Biochemist: The target is an HPt domain-containing protein from a Gammaproteobacteria bacterium: MGDQSESVAAQMAALREKYAKKLRGRVEEIQSHWETLQADWQPNLVEELHREAHTIAGTGLTFGFKQLGETARQLEHAIQPLSQSEQPPNEAQSQQIVTLISELQQAVEQSDE

The starting binder is a nanobody: QVQLQESGGGLVQPGGSLRLSCAASGFTFSTYSLRWYRQAPGEEREFVAFIISSGDYTNYADSVKGRFTISRDNGKNTLYLQMNSLKPEDTAVYFCVAARRGERASWGQGTQVTVSS

The two are predicted to dock like this:
């Protein structure tokens, strides 16, 4: 009879793969949310975007996607001043967020390999 | 351009169900991600649900998880929101939103949902 502990590695690989599929959707959700805010700035909805970034930052590190988690942390910090303001972002703030979202997308694509 | 028309709203009793539709035209529907938002009188607009362009990822506000289901039919260019176990606090105008990278998001005109005995 084979030892049940040998299937743990296969179970962990399956969990990481399932997590990675959800990450693609979460990053696309962030991109979509950012596009929605740019079209019709709603200060209360900025906090939702902040929470989305926070979630990826925490879960990315937990599941061993270090670069993804660190980039999401940077995004979280870039969003934070906007969640504390009634004003839409200036050009520099917007470009920083666009760049960080692009880096998140790249990090997710690399994790698929 | 992108045109979105919600329908299916109405008056329903607490505990009841409604199915909202959002018909889309003027764009390649299958390449857009879609959202539902809602807004009660005197309140700020609230996120309800999100579905990715492929349909294989969804997300919900905590207040509606387990009760609402977002779906899409790319063959009919239609977004849906199935709302079950409706509560008075679900009373709002519901808006669909279509978004794609590099484009301004487009909003529908909204459909009224009223949950009242």
């Amino acid at each position: 009879m084979g030892d049940q502990s040998e299937s743990v590695a296969a179970q962990m690989a399956a969990l990481r793969e399932k997590y990675a599929k959800k990450l693609r959707g979460r990053v696309e959700e962030i991109q979509s949310h950012w596009e929605t805010l740019q079209a019709d700035w709603q200060p209360n909805l900025v906090e939702e975007l902040h929470r989305e970034a926070h979630t990826i930052a925490g879960t990315g590190l937990t599941f061993g996607f270090k670069q993804l988690g660190e980039t999401a942390r940077q995004l979280e910090h870039a969003i934070q001043p906007l969640s504390q303001s009634e004003q839409p972002p200036n050009e520099a703030q917007s470009q920083q967020i666009v760049t960080l979202i692009s880096e998140l997308q790249q990090a997710v694509e690399q994790s698929d390999e | 351009q992108v045109q979105l028309q919600e329908s299916g709203g109405g008056l329903v009793q607490p505990g009841g169900s409604l199915r909202l539709s959002c018909a889309a035209s003027g764009f390649t529907f299958s390449t857009y991600s879609l959202r539902w938002y809602r807004q009660a009188p005197g309140e700020e607009r609230e996120f309800v649900a999100f579905i990715i362009s492929s349909g294989d990822y969804t997300n919900y506000a905590d207040s509606v998880k387990g009760r609402f289901t977002i779906s899409r039919d790319n063959g009919k260019n239609t977004l849906y929101l199935q709302m079950n176990s409706l509560k008075p606090e679900d009373t709002a105008v519901y808006f669909c939103v279509a978004a794609r990278r590099g484009e301004r998001a487009s909003w529908g005109q909204g459909t009224q949902v009223t949950v009242s005995s």

Where does it sit?

Structural biologist: All structures and binding effects here are computed predictions, not measurements. Numbering is sequential along each chain, with no antibody scheme.

The site is mostly helical and rich in acidic residues. The binder's CDR2 covers target Gly25, Arg26, Glu28 and Glu29, CDR1 hydrogen-bonds to target Ser32, and CDR3 reaches target Gln105. The framework contributes too: Tyr37 and Trp107 rest against target Thr36, and Arg45 forms a salt bridge with target Asp40.

Biochemist: What do Ile52→Arg and Gly55→Asp do in the binder's CDR2?

Structural biologist: Predicted affinity is far lower. Ile52 lies against target Glu28, while Gly55 has no steady contact. Arginine might seem a natural partner for glutamate, but the variant cannot be placed reliably, so neither substitution can be singled out.

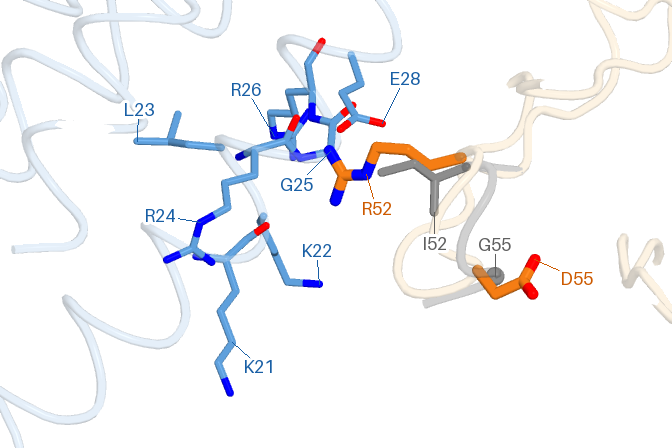
Ile52→Arg and Gly55→Asp overlaid on the earlier pose near target Gly25 and Glu28, with old side chains gray, new ones orange and target residues blue. Only one of the repeated predictions is pictured each time, with dashes for its possible hydrogen bonds; the text counts only contacts that most of the models share.

Biochemist: And Tyr57→Asp, in the same loop?

Structural biologist: This is a much poorer predicted binder, with no dependable pose. Tyr57 spreads over target Lys22, Gly25 and Arg26 and hydrogen-bonds to Glu29. Aspartate probably forfeits that coverage while bringing negative charge near the glutamate.

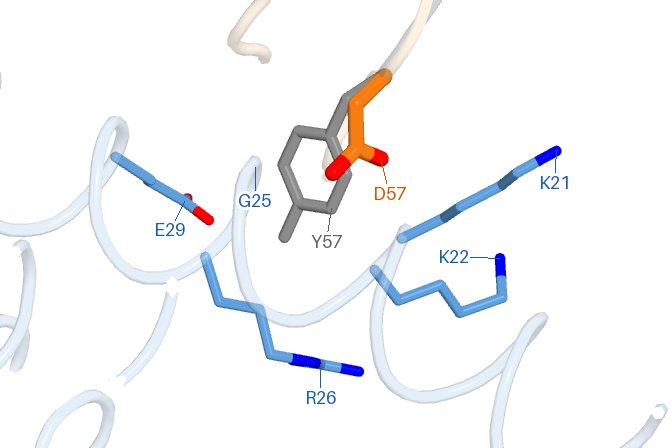
Tyr57→Asp overlaid on the earlier pose, beside target Lys22, Gly25, Arg26 and Glu29.

Biochemist: What about Arg100→His with Gly102→Pro in CDR3?

Structural biologist: The predicted effect is strongly negative. Both original residues only graze target Glu35, and the variant has no clear placement, so contacts explain little. Proline may restrict a backbone that needs glycine's freedom, or losing arginine may weaken attraction to the acidic surface.

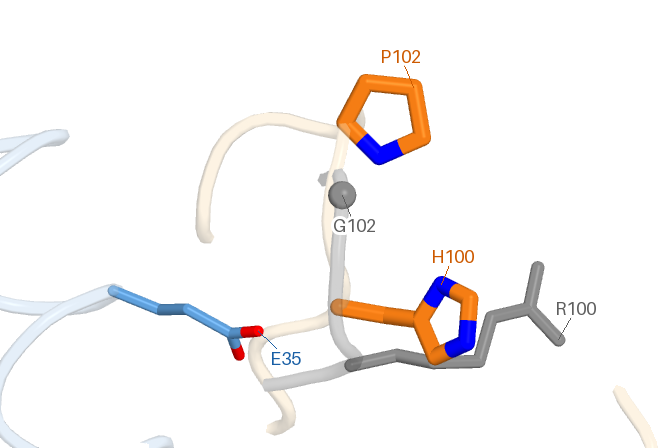
Arg100→His and Gly102→Pro with target Glu35.

Biochemist: Suppose Arg35→Tyr in CDR1 accompanies Tyr57→Gln.

Structural biologist: The modelled interface deteriorates sharply. Binder Arg35 hydrogen-bonds to target Ser32 and the Glu29 backbone, and leans on His33. Tyrosine is unlikely to reproduce that network, and glutamine removes the ring at 57. Either could explain why no reliable pose emerges.

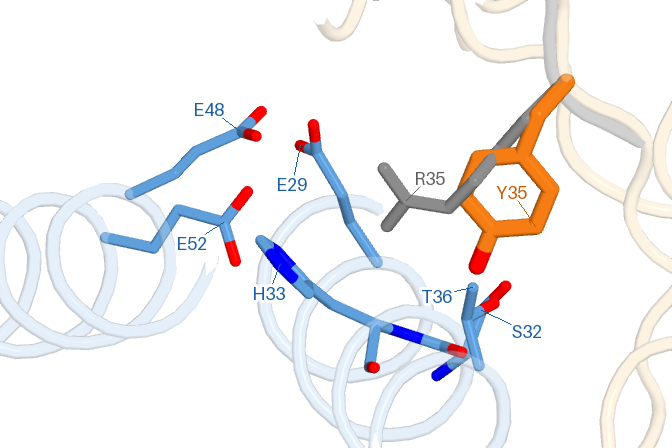
Arg35→Tyr overlaid on the earlier pose, near target Glu29, Ser32 and His33.

Biochemist: How does Tyr57→Pro fare?

Structural biologist: Predicted affinity is much lower, and the binding geometry is unresolved. Proline's small ring has neither tyrosine's reach across the helix nor a hydroxyl for target Glu29, and it may also distort the loop.

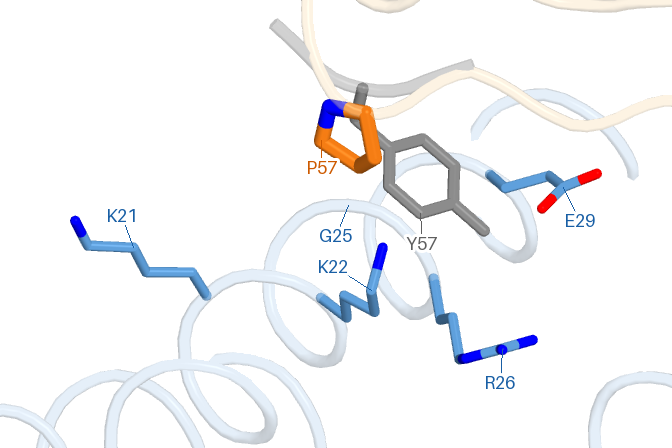
Tyr57→Pro overlaid on the earlier pose, near target Gly25, Arg26 and Glu29.

Biochemist: And Ser33→Leu in CDR1 with Val97→Ser in CDR3?

Structural biologist: That gives a far poorer predicted binder, with no trustworthy placement. Binder Ser33 hydrogen-bonds to target Ser32, which leucine's bulkier, nonpolar side chain cannot do. Val97 only skims target Thr36, though its replacement may contribute too.

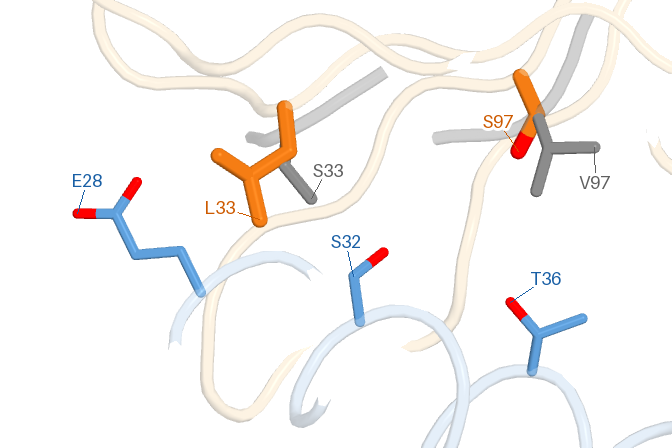
Ser33→Leu and Val97→Ser with target Glu28, Ser32 and Thr36.

Biochemist: What does Glu103→Gln do in CDR3?

Structural biologist: Predicted affinity is essentially unchanged, so the starting design remains the current lead. Both side chains make only marginal contact with target Glu35, which suggests there is little repulsion for a neutral residue to relieve.

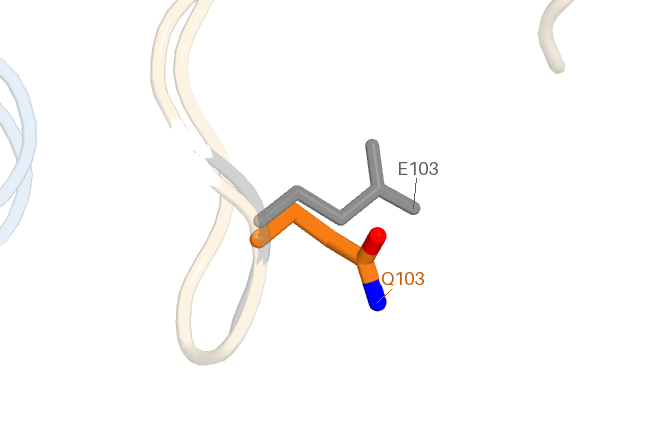
Glu103→Gln, with no target residue near enough to be drawn.

Biochemist: What about Ile52→Val together with Glu103→Ser?

Structural biologist: The modelled interface improves, and this variant becomes the current lead. Val52 keeps the contact with target Glu28 and adds Gly25, while neighbouring binder Ser53 gains backbone and side-chain hydrogen bonds to Glu28. Ser103 stays at the fringe of target Glu35. The smaller valine plausibly lets CDR2 settle closer, although the two substitutions are not separated.

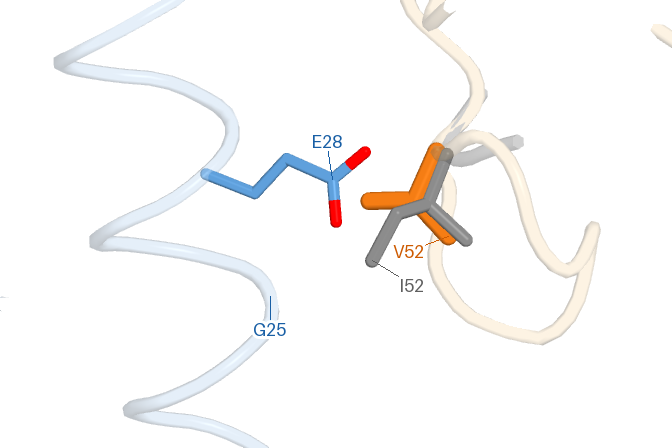
Ile52→Val with target Gly25 and Glu28.

Biochemist: From there, what follows from Ser53→Leu and Ser103→Gln?

Structural biologist: The predicted effect is negative. Leu53 loses serine's hydrogen bonds to target Glu28 and hardly reaches it, whereas position 103 still just brushes target Glu35. The lost bonds are the likelier cause.

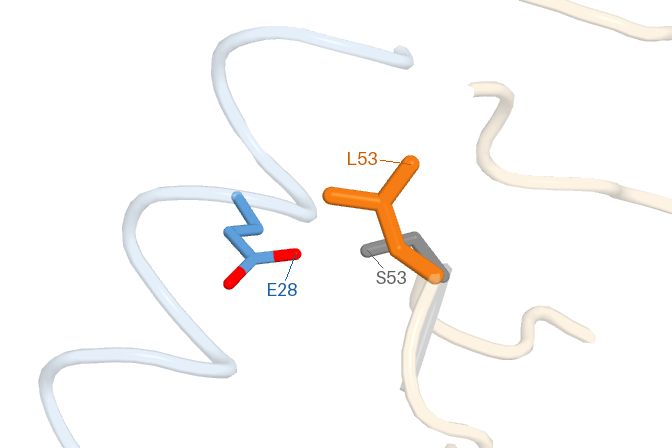
Ser53→Leu with target Glu28.

Biochemist: And Phe50→Tyr with Tyr57→Thr, both in CDR2?

Structural biologist: Predicted affinity is far lower, and no convincing complex forms in the model. Phe50 sits against target Glu29 and Ser32, where an added hydroxyl might not fit. Threonine is probably too short to replace Tyr57 across target Gly25, Arg26 and Glu29.

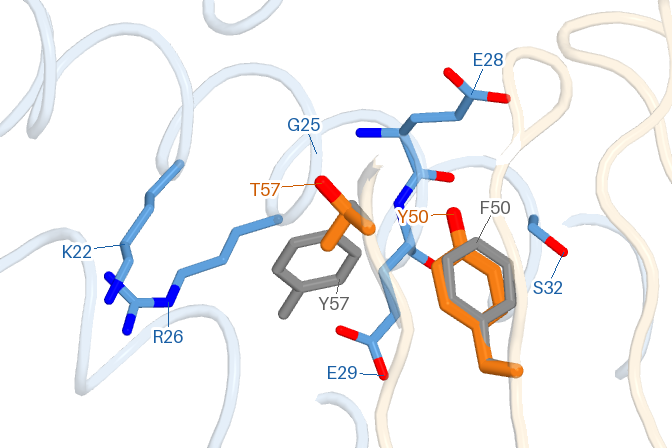
Phe50→Tyr and Tyr57→Thr overlaid on the earlier pose, near target Gly25, Arg26, Glu29 and Ser32.

Biochemist: How about Arg35→Ile and Val52→Arg?

Structural biologist: The variant is a much poorer predicted binder, and its orientation is uncertain. Isoleucine cannot supply arginine's hydrogen bonds to target Ser32 and the helix backbone. Arginine at 52 may crowd the spot against target Gly25 and Glu28 where valine fits.

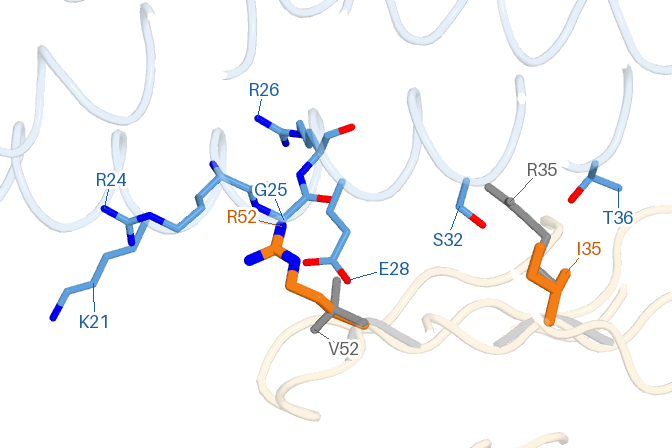
Arg35→Ile and Val52→Arg overlaid on the earlier pose, near target Gly25, Glu28 and Ser32.

Biochemist: What happens with Val97→His and Arg104→Asn in CDR3?

Structural biologist: The modelled interface deteriorates greatly. Locally, little changes: position 97 still grazes target Thr36, and 104 has no steady partner before or after. Elsewhere, binder Ser33 loses its hydrogen bond to target Ser32, Arg35 loses its bond to the target's Glu29 backbone, and Tyr37 leaves target Thr36.

New contacts appear, from the binder's Phe47 backbone to target Asn44, Asn59 to target Glu48, and Arg101 to target Glu35. This suggests that the binder shifts, trading central contacts for less useful peripheral ones.

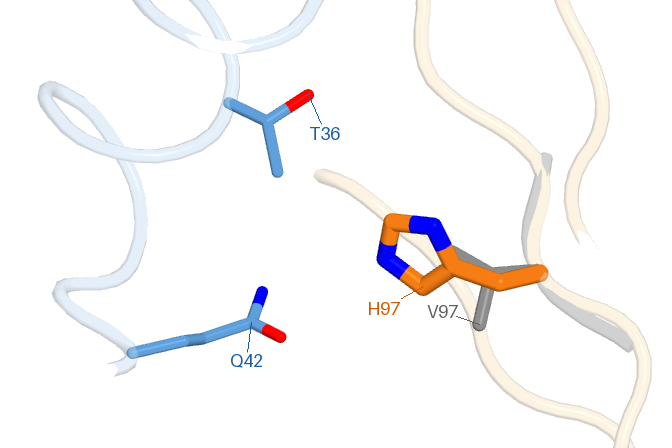
Val97→His near target Thr36 and Gln42, with the old binder overlaid on the new pose.

Biochemist: And Tyr57→Lys with Val97→Ile?

Structural biologist: The predicted effect is strongly negative, leaving no reliable pose. Lysine could in principle pair with target Glu29, but it lacks the flat ring that covers Gly25 and Arg26. Isoleucine also adds bulk near target Thr36, so the cause may be shared.

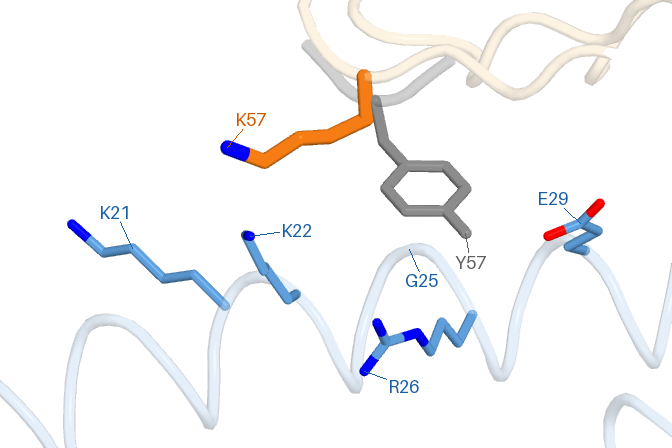
Tyr57→Lys overlaid on the earlier pose, near target Gly25, Arg26 and Glu29.

Biochemist: What does Val52→Thr do alone?

Structural biologist: Predicted affinity is higher, and threonine joins the current lead. It touches target Gly25 and Glu28 as valine does, and binder Ser33 now also rests on Glu28. Threonine keeps the small, branched shape but swaps a methyl for a hydroxyl, which may suit this polar surface, although no new hydrogen bond appears.

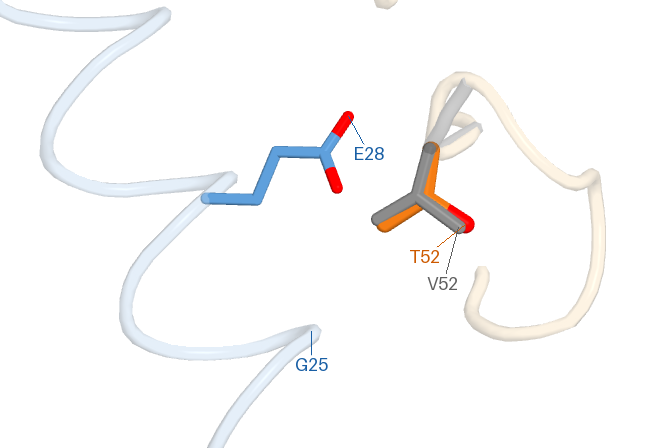
Val52→Thr with target Gly25 and Glu28.

Biochemist: What about Asn59→His in CDR2 with Arg101→Lys in CDR3?

Structural biologist: This is a better predicted binder, and both substitutions are carried forward. His59, like asparagine, lies against target Glu29 and hydrogen-bonds to it. Lys101 keeps arginine's contact with target Gln31 and its hydrogen bond to Gln105, but no longer packs against the latter. These contacts do not explain the gain.

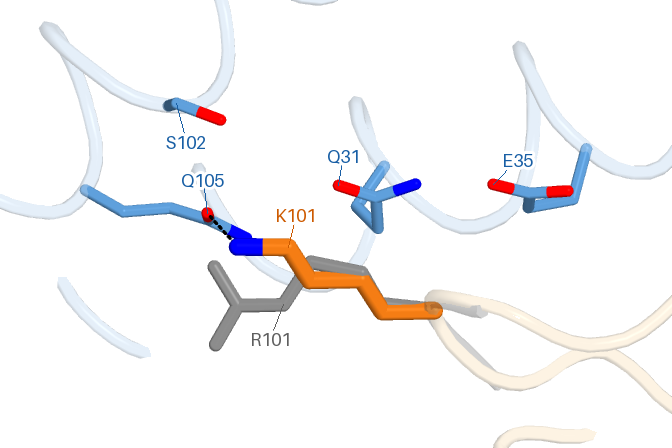
Arg101→Lys with target Gln31, Glu35, Ser102 and Gln105.

Biochemist: What do Val97→Tyr and Lys101→His do in CDR3?

Structural biologist: The modelled interface deteriorates sharply. Tyr97 rests against target Thr36, as valine does in the current lead. His101 gives up lysine's contacts with target Gln31 and Gln105, instead lying against target Glu35 and hydrogen-bonding to it through its own backbone.

Further away, binder Tyr37 leaves target Thr36, Phe50 leaves target Glu28, and Arg45 loses its salt bridge with target Asp40. A bulky ring at 97 may push the binder out of position, since the His97 variant also loses the Tyr37 contact, but neither variant isolates that position.

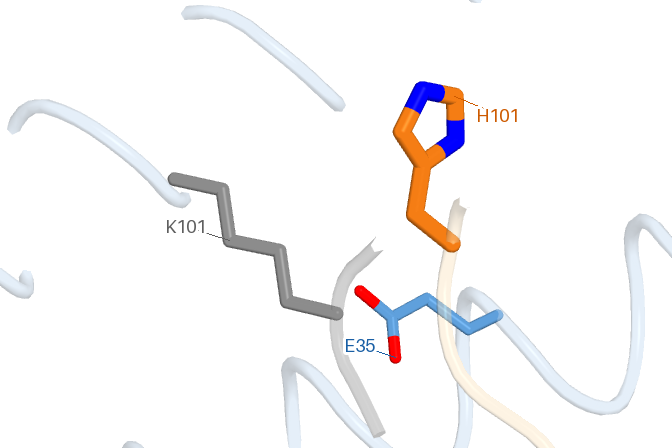
Lys101→His near target Glu35, with the old binder overlaid on the new pose.

Biochemist: And the reversal His59→Asn, keeping Lys101?

Structural biologist: The predicted effect is about neutral, so the current lead keeps His59. Asparagine makes the same contacts with target Glu29, and binder Lys101 gains a hydrogen bond to target Ser102. Since either residue serves at 59, Arg101→Lys probably accounts for the improvement when the two positions change together.

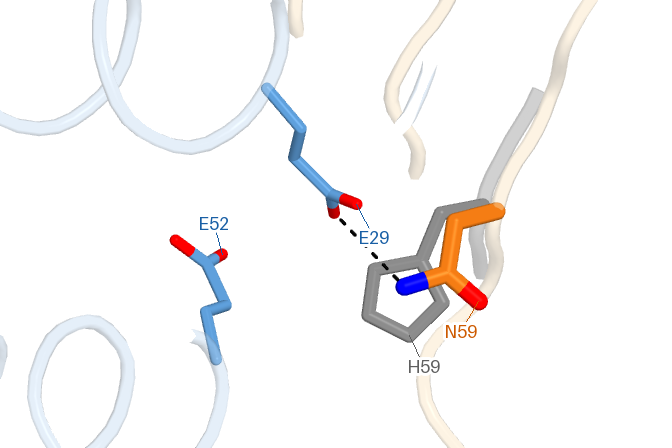
His59→Asn with target Glu29 and Glu52.

Biochemist: Which design is best overall?

Structural biologist: The one carrying Ile52→Thr, Asn59→His, Arg101→Lys and Glu103→Ser, a far better predicted binder than the starting nanobody, with a confidently modelled interface. Its sequence is: QVQLQESGGGLVQPGGSLRLSCAASGFTFSTYSLRWYRQAPGEEREFVAFITSSGDYTHYADSVKGRFTISRDNGKNTLYLQMNSLKPEDTAVYFCVAARKGSRASWGQGTQVTVSS

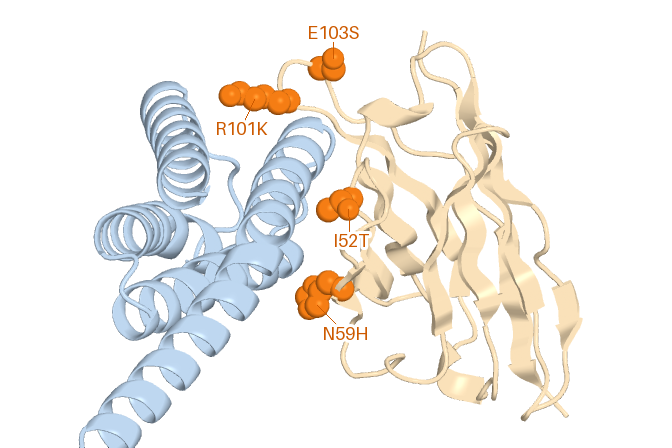
The whole final complex, with the target pale blue, the binder pale orange and the side chains that differ from the start as orange spheres.

Biochemist: So what does this target want from a binder?

Structural biologist: The predictions favor a close, hydrogen-bonded fit along the target helix from Gly25 to Thr36. Binder Tyr57 is the clearest requirement, with a ring to cover target Gly25 and Arg26 and a hydroxyl for Glu29. Position 52 does best with a small, branched side chain, especially threonine, beside a Ser53 that bonds to target Glu28. At 59, either histidine or asparagine can bond to target Glu29.

They also favor keeping the small, polar Ser33, the hydrogen-bond donor Arg35 and the aromatic Phe50 around target Ser32, although that evidence comes from paired substitutions. In CDR3, compact Val97 suits target Thr36, and Lys101 reaches target Gln31 and Gln105. Framework Tyr37 and Trp107 against target Thr36, and Arg45 paired with target Asp40, support the interface, though no variant tests them directly.

The predictions argue against nonaromatic replacements for Tyr57 and, less directly, against arginine at 52, leucine at 33 or 53, rings at 97, and histidine at 100 with proline at 102. Even on this acidic surface, added positive charge appears to be no substitute for fit.